Nanobody design against a Microbacteriaceae DUF3168 protein

Target, a DUF3168 domain-containing protein from Microbacteriaceae: MPGVELASVDELVYGFLSARVPVPVRTVVPASRPASFVRAWRTGGTTLNRVLDEPIVTVQAWASTAAEAEEIARLCHFAFLNEYTAMPLVRGVETVAGPYSDPDPDSQSPRYSLSVRMRVRAG

Starting nanobody binder, numbered sequentially along the chain: QVQLQESGGGLVQAGGSLRLSCAASGSTSGIFAIGWYRQAPGKQRELVAVIVSTTTLYADSVKGRFTISRDNAKNTVYLQMDSLRPEDTAVYYCNAMSNGGNSRAYWGQGTQVTVSS

Predicted structure:
């Protein structure tokens, strides 16, 4: 058996982005929100079989200004496209939706969103 | 093609200061972000501070102590590190990110910062 337990997609993405953006990374919007943060979580995708998965991951960059939110989202997008091999078992990444303005309707907080599809091979 | 030249690392006592410099040369059009990462022994490389367009962003662990700045005339980015702590000990790397037609990261050679108690 391998000496490392397979991590969930959310855990892989959390560790990956936390090392690559200078703001907190979360899977949900925290009750006590930082001024700037990233929310990232699996929102879909196809699990082909026990060893092949193609998750869709959505990333929201929240900030005090739309410009800051866009810039954080661009950092996240760049990281996925160019450094995805740092995530174990991730063999490829493609853009589903590039960074776009997506303000939070409840709080009016500036926010940019993007989505990627990852190709994960577990063995 | 972009070349990054780092300088300013060294040994300093806790509470002290250092100033790192990163001079960029070559084809710098298309660079949208430039900044600093660090890697301590046994840890993942982490982003410390970055200028994205005109916005500066800092990791929480350095906010208030480190200041990133840019001299556009010299194509040089600086990291002023004040109130240094032993946990700031790491190799510091300059990084530039291009998101033109061909996304690409450029890295300097790294400069060691060692903060003694």
């Amino acid at each position: 058996m391998p000496g490392v337990e397979l991590a969930s997609v959310d855990e892989l993405v959390y560790g990956f982005l936390s090392a690559r953006v200078p703001v907190p990374v979360r899977t949900v919007v925290p009750a006590s929100r930082p001024a700037s943060f990233v929310r990232a979580w699996r929102t879909g995708g196809t699990t082909l079989n026990r060893v092949l998965d193609e998750p869709i991951v959505t990333v929201q960059a929240w900030a005090s200004t739309a410009a800051e939110a866009e810039e954080i989202a661009r950092l996240c997008h760049f990281a996925f496209l160019n450094e995805y091999t740092a995530m174990p078992l991730v063999r490829g990444v493609e853009t589903v939706a590039g960074p776009y303005s997506d303000p939070d309707p409840d709080s009016q907080s500036p926010r940019y969103s993007l989505s990627v599809r990852m190709r994960v091979r577990a063995g | 093609q972009v070349q990054l030249q780092e300088s300013g690392g060294g040994l300093v006592q806790a509470g002290g200061s250092l100033r790192l410099s990163c001079a960029a040369s070559g084809s710098t059009s298309g660079i949208f972000a430039i900044g600093w990462y660090r890697q301590a022994p046994g840890k993942q490389r982490e982003l410390v501070a970055v200028i994205v367009s005109t916005t500066t962003l800092y990791a929480d662990s350095v906010k208030g102590r480190f200041t990133i700045s840019r001299d556009n005339a010299k194509n040089t980015v600086y990291l002023q590190m004040d109130s240094l702590r032993p946990e700031d000990t790491a190799v510091y790397y300059c990084n530039a990110m291009s998101n033109g037609g061909n996304s690409r990261a450029y890295w300097g050679q790294g400069t060691q910062v060692t903060v003694s108690s």

All structures and binding effects described here are computed predictions, not experimental measurements.

Mutant 1. With glutamate in place of Met97 in the binder's CDR3, predicted affinity is far lower. Methionine lies against the target's Leu75 and Phe78, whereas the mutant has no reliable placement on the target. A charged group is probably costly to bury against these nonpolar residues. The starting sequence remains the working design.

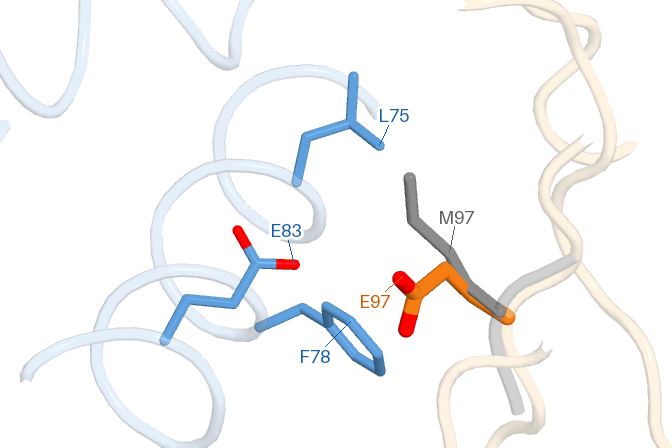
Glutamate (orange) in place of Met97 (gray), overlaid on the earlier pose, with target Leu75, Phe78 and Glu83 in blue. Only one of the repeated predictions is pictured each time, with dashes for its possible hydrogen bonds; a bond that most other predictions lack is treated as absent in the text.

Mutant 2. Methionine in place of Leu57 in CDR2 comes out ahead in the prediction. Leucine contacts target Pro22 and Glu68; methionine keeps Pro22 and trades Glu68 for Glu71 and Ile72. Its longer, flexible chain seems to reach nonpolar surface that leucine misses. The change enters the working design.

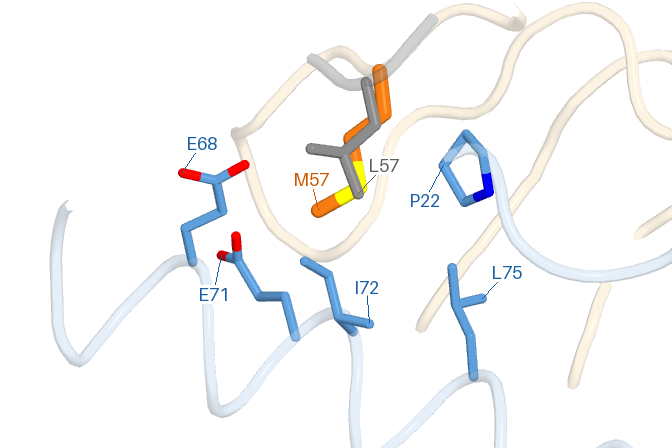
Methionine in place of Leu57, with target Pro22, Glu68, Glu71, Ile72 and Leu75.

Mutant 3. Leucine in place of Ala33 in CDR1 sends computed binding sharply down. Alanine only grazes target Leu75, and with leucine the complex cannot be modelled with confidence. There may be too little room for a larger side chain, so alanine stays.

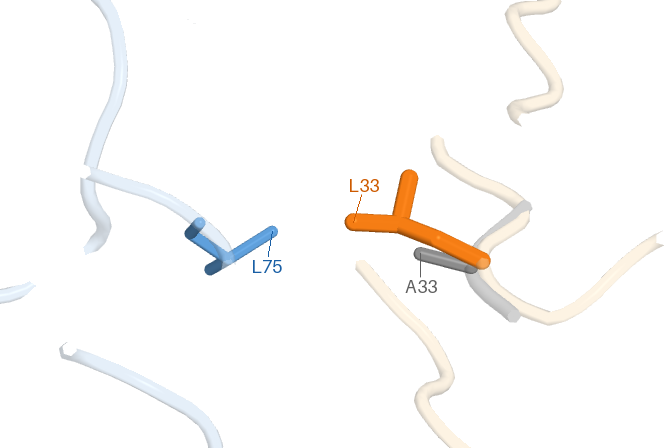
Leucine in place of Ala33, overlaid on the earlier pose, with target Leu75.

Mutant 4. With leucine in place of Thr55 in CDR2, the modelled interaction gets weaker. Threonine's hydrogen bond to target Glu71 gives way to packing against Glu68 and Glu71, while binder Ser53 gains a hydrogen bond to target Arg74. A bulky nonpolar group probably suits this acidic patch poorly. The change is dropped.

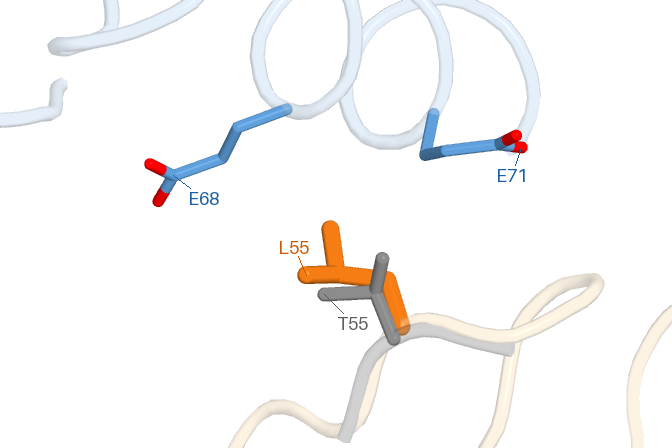
Leucine in place of Thr55, with target Glu68 and Glu71.

Mutant 5. Glutamate in place of Met57 in CDR2 comes out far behind in the prediction. Methionine rests on target Pro22, Glu71 and Ile72, but the mutant yields no dependable bound arrangement. Glutamate would bring negative charge beside Glu71 and cover the nonpolar residues poorly, which may explain the loss. Methionine is retained.

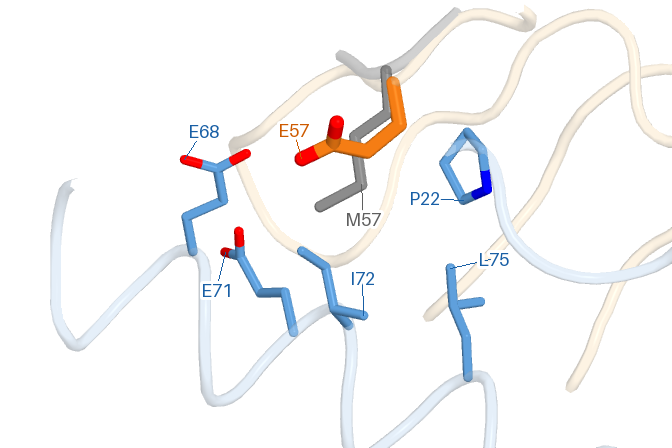
Glutamate in place of Met57, overlaid on the earlier pose, with target Pro22, Glu68, Glu71, Ile72 and Leu75.

Mutant 6. Asparagine in place of Ser103 in CDR3 leaves predicted affinity about the same. Serine hydrogen-bonds to target Asn82; asparagine keeps a link to it through a backbone hydrogen bond and also leans on target Phe78. The added contact brings no evident benefit, and the working design keeps serine.

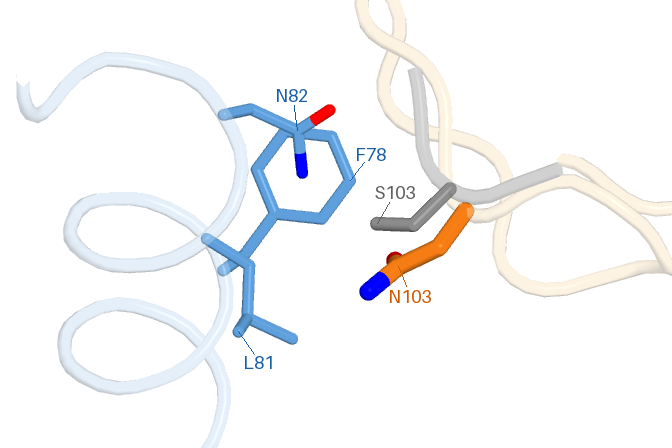
Asparagine in place of Ser103, with target Phe78, Leu81 and Asn82.

Mutant 7. With aspartate in place of Ala105 in CDR3, the modelled interaction gets much weaker. Alanine sits against target Phe78, while the mutant's position on the target is uncertain. The ring probably accommodates a methyl group far better than a larger, charged group that needs water around it. Alanine stays.

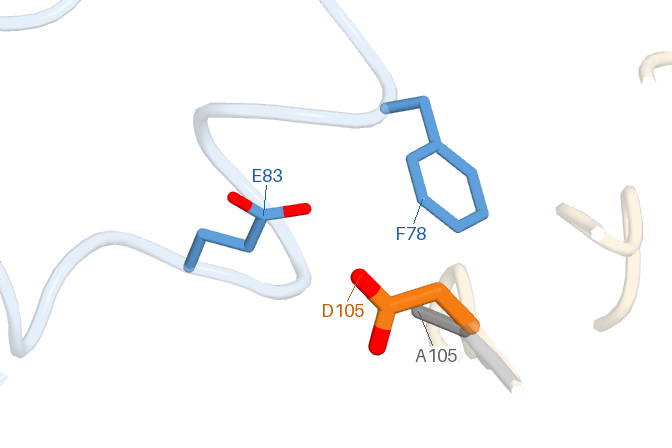
Aspartate in place of Ala105, overlaid on the earlier pose, with target Phe78 and Glu83.

Mutant 8. Aspartate in place of Ser98 in CDR3 comes out about level in the prediction. Either residue only brushes target Phe78, suggesting that the charge can stay clear of the packed interface. The change is not carried forward.

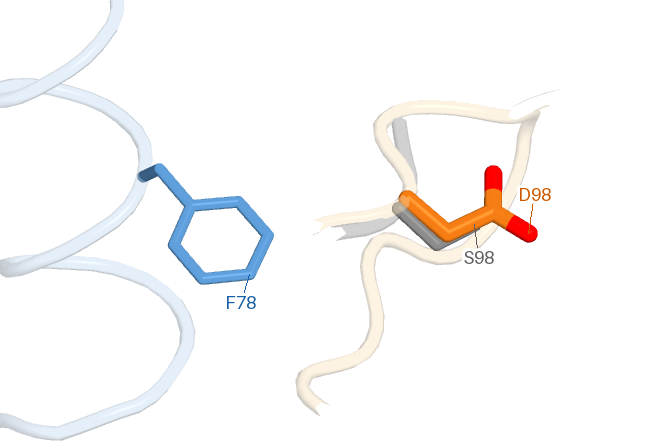
Aspartate in place of Ser98, with target Phe78.

Mutant 9. With tyrosine in place of Arg104 in CDR3, computed binding is essentially unchanged. Both residues make only marginal contact with target Phe78 and Asn82, although binder Ser103 now settles against Phe78. Arginine's positive charge appears dispensable, but the ring offers no clear advantage and is not adopted.

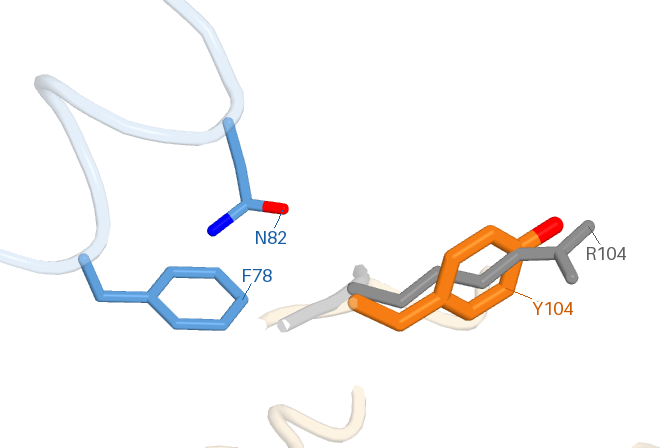
Tyrosine in place of Arg104, with target Phe78 and Asn82.

Mutant 10. Tyrosine in place of Phe32 in CDR1 makes predicted affinity much lower. Phenylalanine nestles against target Arg74 and Phe78, and no trustworthy complex emerges with tyrosine. Since only a hydroxyl is added, the site may lack the space or a hydrogen-bond partner for it. Phenylalanine is kept.

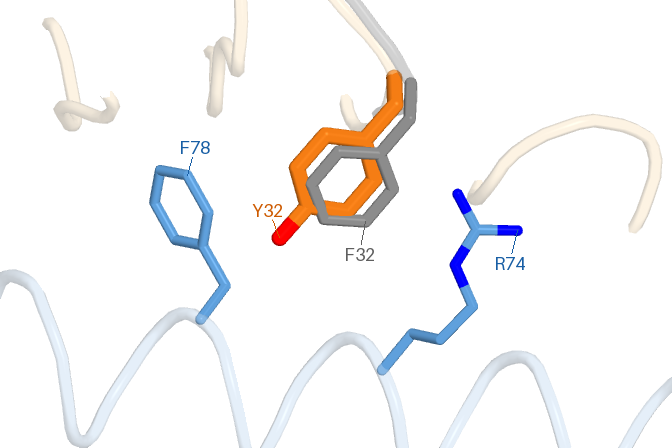
Tyrosine in place of Phe32, with target Arg74 and Phe78.

Mutant 11. With leucine in place of Ser53 in CDR2, computed binding goes down steeply. Serine lies just within reach of target Glu71 and Arg74; the mutant cannot be placed reliably. A large hydrophobic group may crowd these charged residues or cut them off from water. Serine remains.

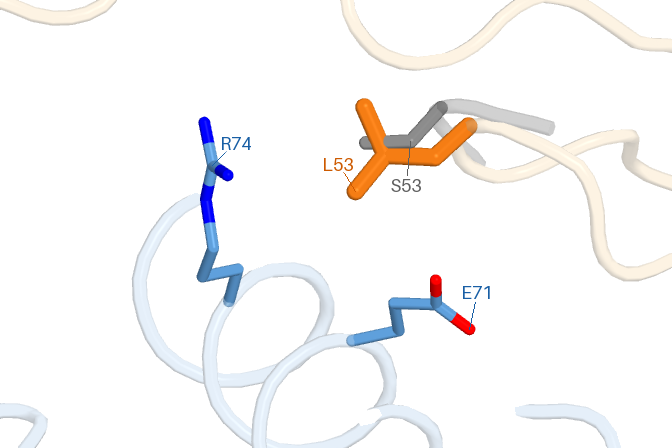
Leucine in place of Ser53, with target Glu71 and Arg74.

Mutant 12. Aspartate in place of Ser103 in CDR3 comes out behind in the prediction. Like asparagine earlier, it contacts target Phe78, but the hydrogen bond to target Asn82 is gone. Because the similarly sized asparagine is tolerated, the lost bond or the new charge is a likelier cause than bulk. The change is discarded.

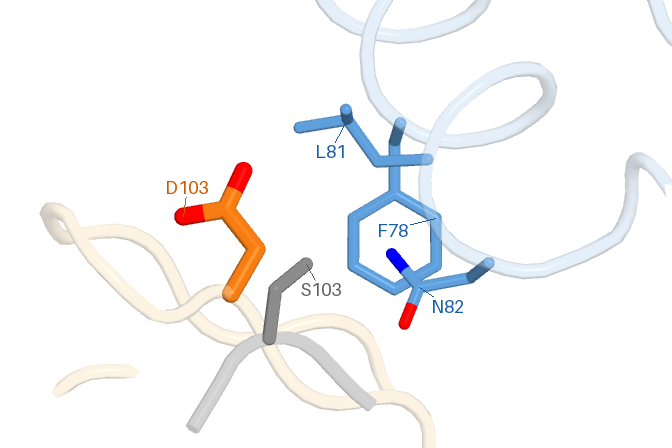
Aspartate in place of Ser103, with target Phe78, Leu81 and Asn82.

Mutant 13. With aspartate in place of Arg104 in CDR3, predicted affinity is lower. The faint contacts with target Phe78 and Asn82 persist and do not explain the result. As tyrosine is tolerated here, gaining a negative charge may matter more than losing a positive one. Arginine stays.

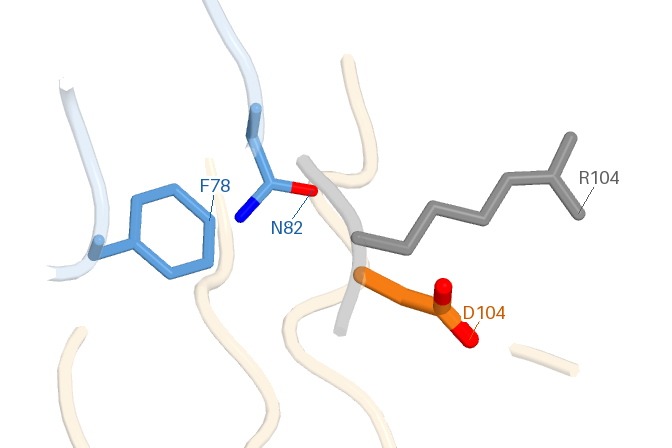
Aspartate in place of Arg104, with target Phe78 and Asn82.

Mutant 14. Leucine in place of Phe32 in CDR1 makes the modelled interaction far weaker. The ring that meets target Arg74 and Phe78 is removed, and the binding arrangement becomes uncertain. Hydrophobicity alone seems insufficient, perhaps because a flat aromatic face pairs better with arginine and with another ring. The working design is unchanged.

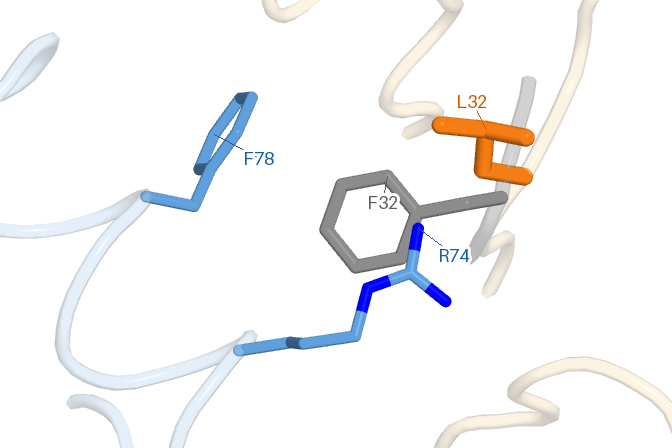
Leucine in place of Phe32, overlaid on the earlier pose, with target Arg74 and Phe78.

Mutant 15. With aspartate in place of Asn99 in CDR3, computed binding goes up. Asparagine hardly engages target Arg74, whereas aspartate forms a salt bridge with it. The side chains are nearly the same shape, so the gain probably comes from giving the arginine an opposite charge to pair with. Asp99 joins Met57 in the working design.

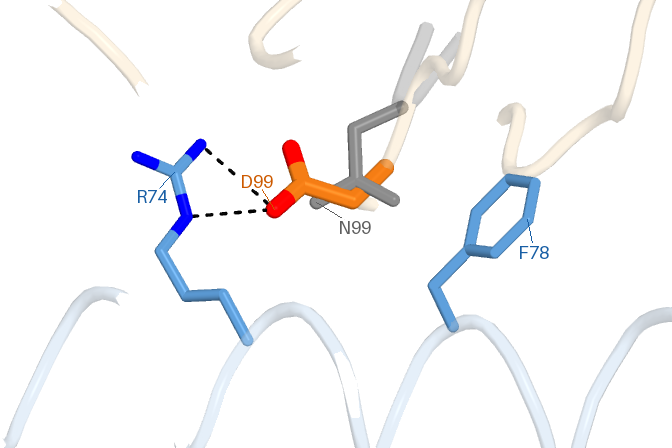
Aspartate in place of Asn99, with target Arg74 and Phe78.

Mutant 16. Glycine in place of Val52 in CDR2 lowers predicted affinity. Valine fits against target Glu71 and Leu75, while glycine only skims Glu71. Binder Ser53 gains backbone and side-chain hydrogen bonds to Glu71, and binder Thr55 meets target Glu68, but binder Gln44 and Met57 lose their packing with target Ala19 and Glu71, respectively. The new contacts apparently cannot make up for the lost packing, and valine stays.

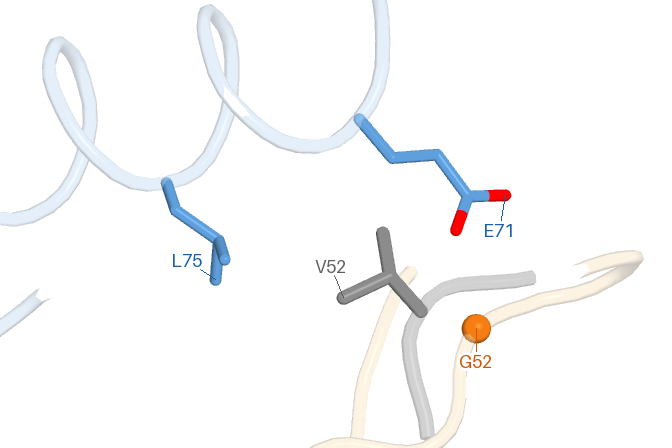
Glycine in place of Val52, with target Glu71 and Leu75.

Mutant 17. Leucine in place of Thr55 in CDR2, now in a binder carrying Asp99, comes out far behind in the prediction. Again the hydrogen bond to target Glu71 is exchanged for packing against Glu68 and Glu71. This time binder Gln44 also loses its packing with target Ala19, as does binder Met57 with Glu71, suggesting that the added bulk shifts the nanobody. The change is dropped.

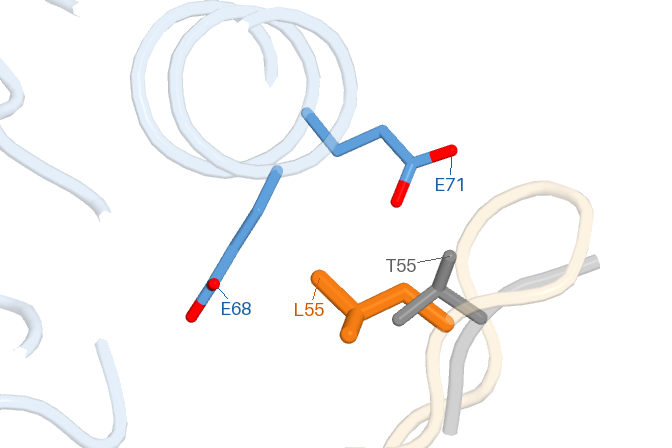
Leucine in place of Thr55, with target Glu68 and Glu71.

Mutant 18. With leucine in place of Phe32 in CDR1, also retested with binder Asp99 present, computed binding goes far down. Phenylalanine lies against target Arg74 and Phe78, and leucine again gives no convincing bound structure. The salt bridge does not appear to compensate for the ring, which is retained.

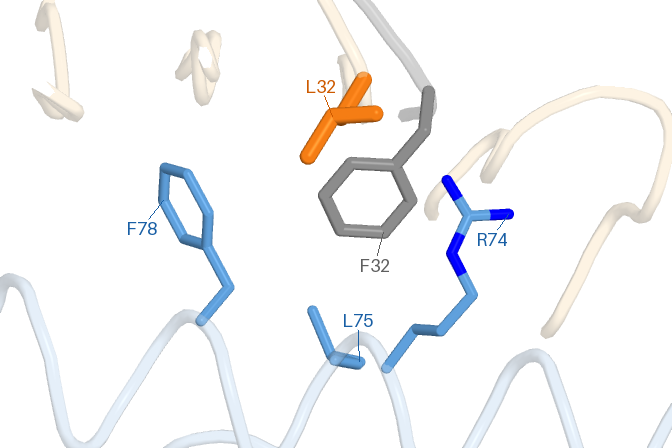
Leucine in place of Phe32, with target Arg74, Leu75 and Phe78.

Mutant 19. With glycine in place of Thr55 in CDR2, the modelled interaction gets stronger. Glycine gives up the hydrogen bond to target Glu71 and has no lasting target contact, and binder Met57 also loses its packing with Glu71. In return, binder Ser53 hydrogen-bonds to Glu71, binder Thr54 meets target Ala67, and binder Phe32 reaches target Leu75. Glycine's small size and backbone freedom may let its neighbours settle more closely, which would also fit leucine's poor results here. The change is kept.

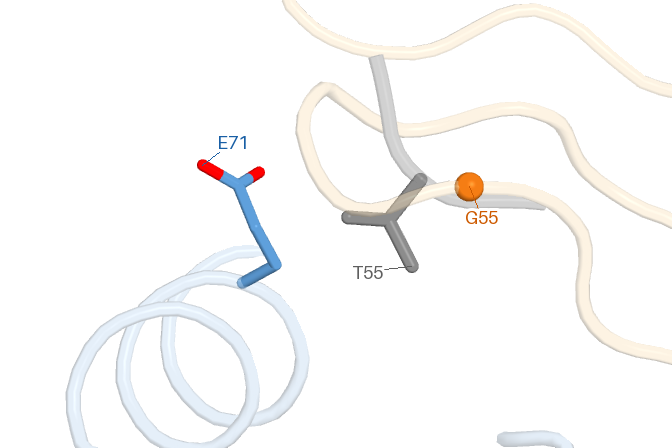
Glycine in place of Thr55, with target Glu71.

The best design overall has methionine in place of Leu57, aspartate in place of Asn99 and glycine in place of Thr55. Its predicted affinity is far higher than that of the starting nanobody, and its interface is modelled with confidence.

Final sequence: QVQLQESGGGLVQAGGSLRLSCAASGSTSGIFAIGWYRQAPGKQRELVAVIVSTGTMYADSVKGRFTISRDNAKNTVYLQMDSLRPEDTAVYYCNAMSDGGNSRAYWGQGTQVTVSS

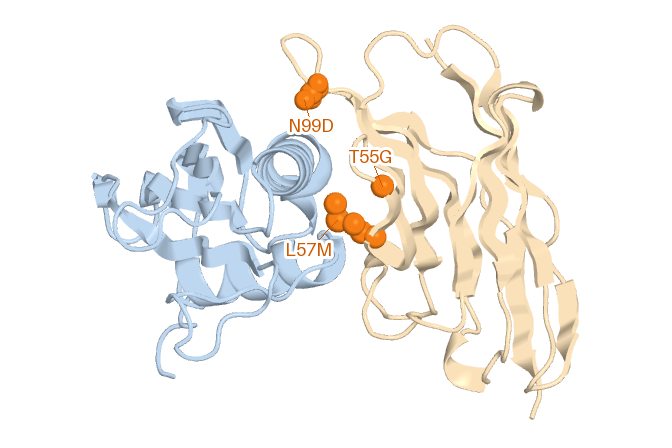
The whole final complex, with the target pale blue, the binder pale orange and side chains that differ from the start as orange spheres.

The predictions favor a binder that covers the target's helical Leu75 and Phe78 with closely fitted nonpolar side chains: phenylalanine at binder position 32, valine at 52, methionine at 97 and alanine at 105. Methionine at 57 extends this cover to target Pro22 and Ile72. Around that core, they favor aspartate at 99 to pair with target Arg74, a small polar residue at 53 for target Glu71, and a neutral residue at 103 that hydrogen-bonds to target Asn82. Small residues suit positions 33 and 55, with alanine at the first and glycine at the second. Binder Gln44 and Leu47 in the framework contact the target stretch from Ala19 to Pro22, and binder Val50 and Thr54 add packing, though the preferences of these positions are untested.

The predictions argue against bulky leucine at binder positions 33, 53 and 55, against removing the side chain at 52, and against even tyrosine or leucine at 32. They also disfavor acidic residues at 57, 97, 103, 104 and 105. Added negative charge is tolerated at 98, but among the positions tried it raises computed binding only at 99, where the target offers a positive partner.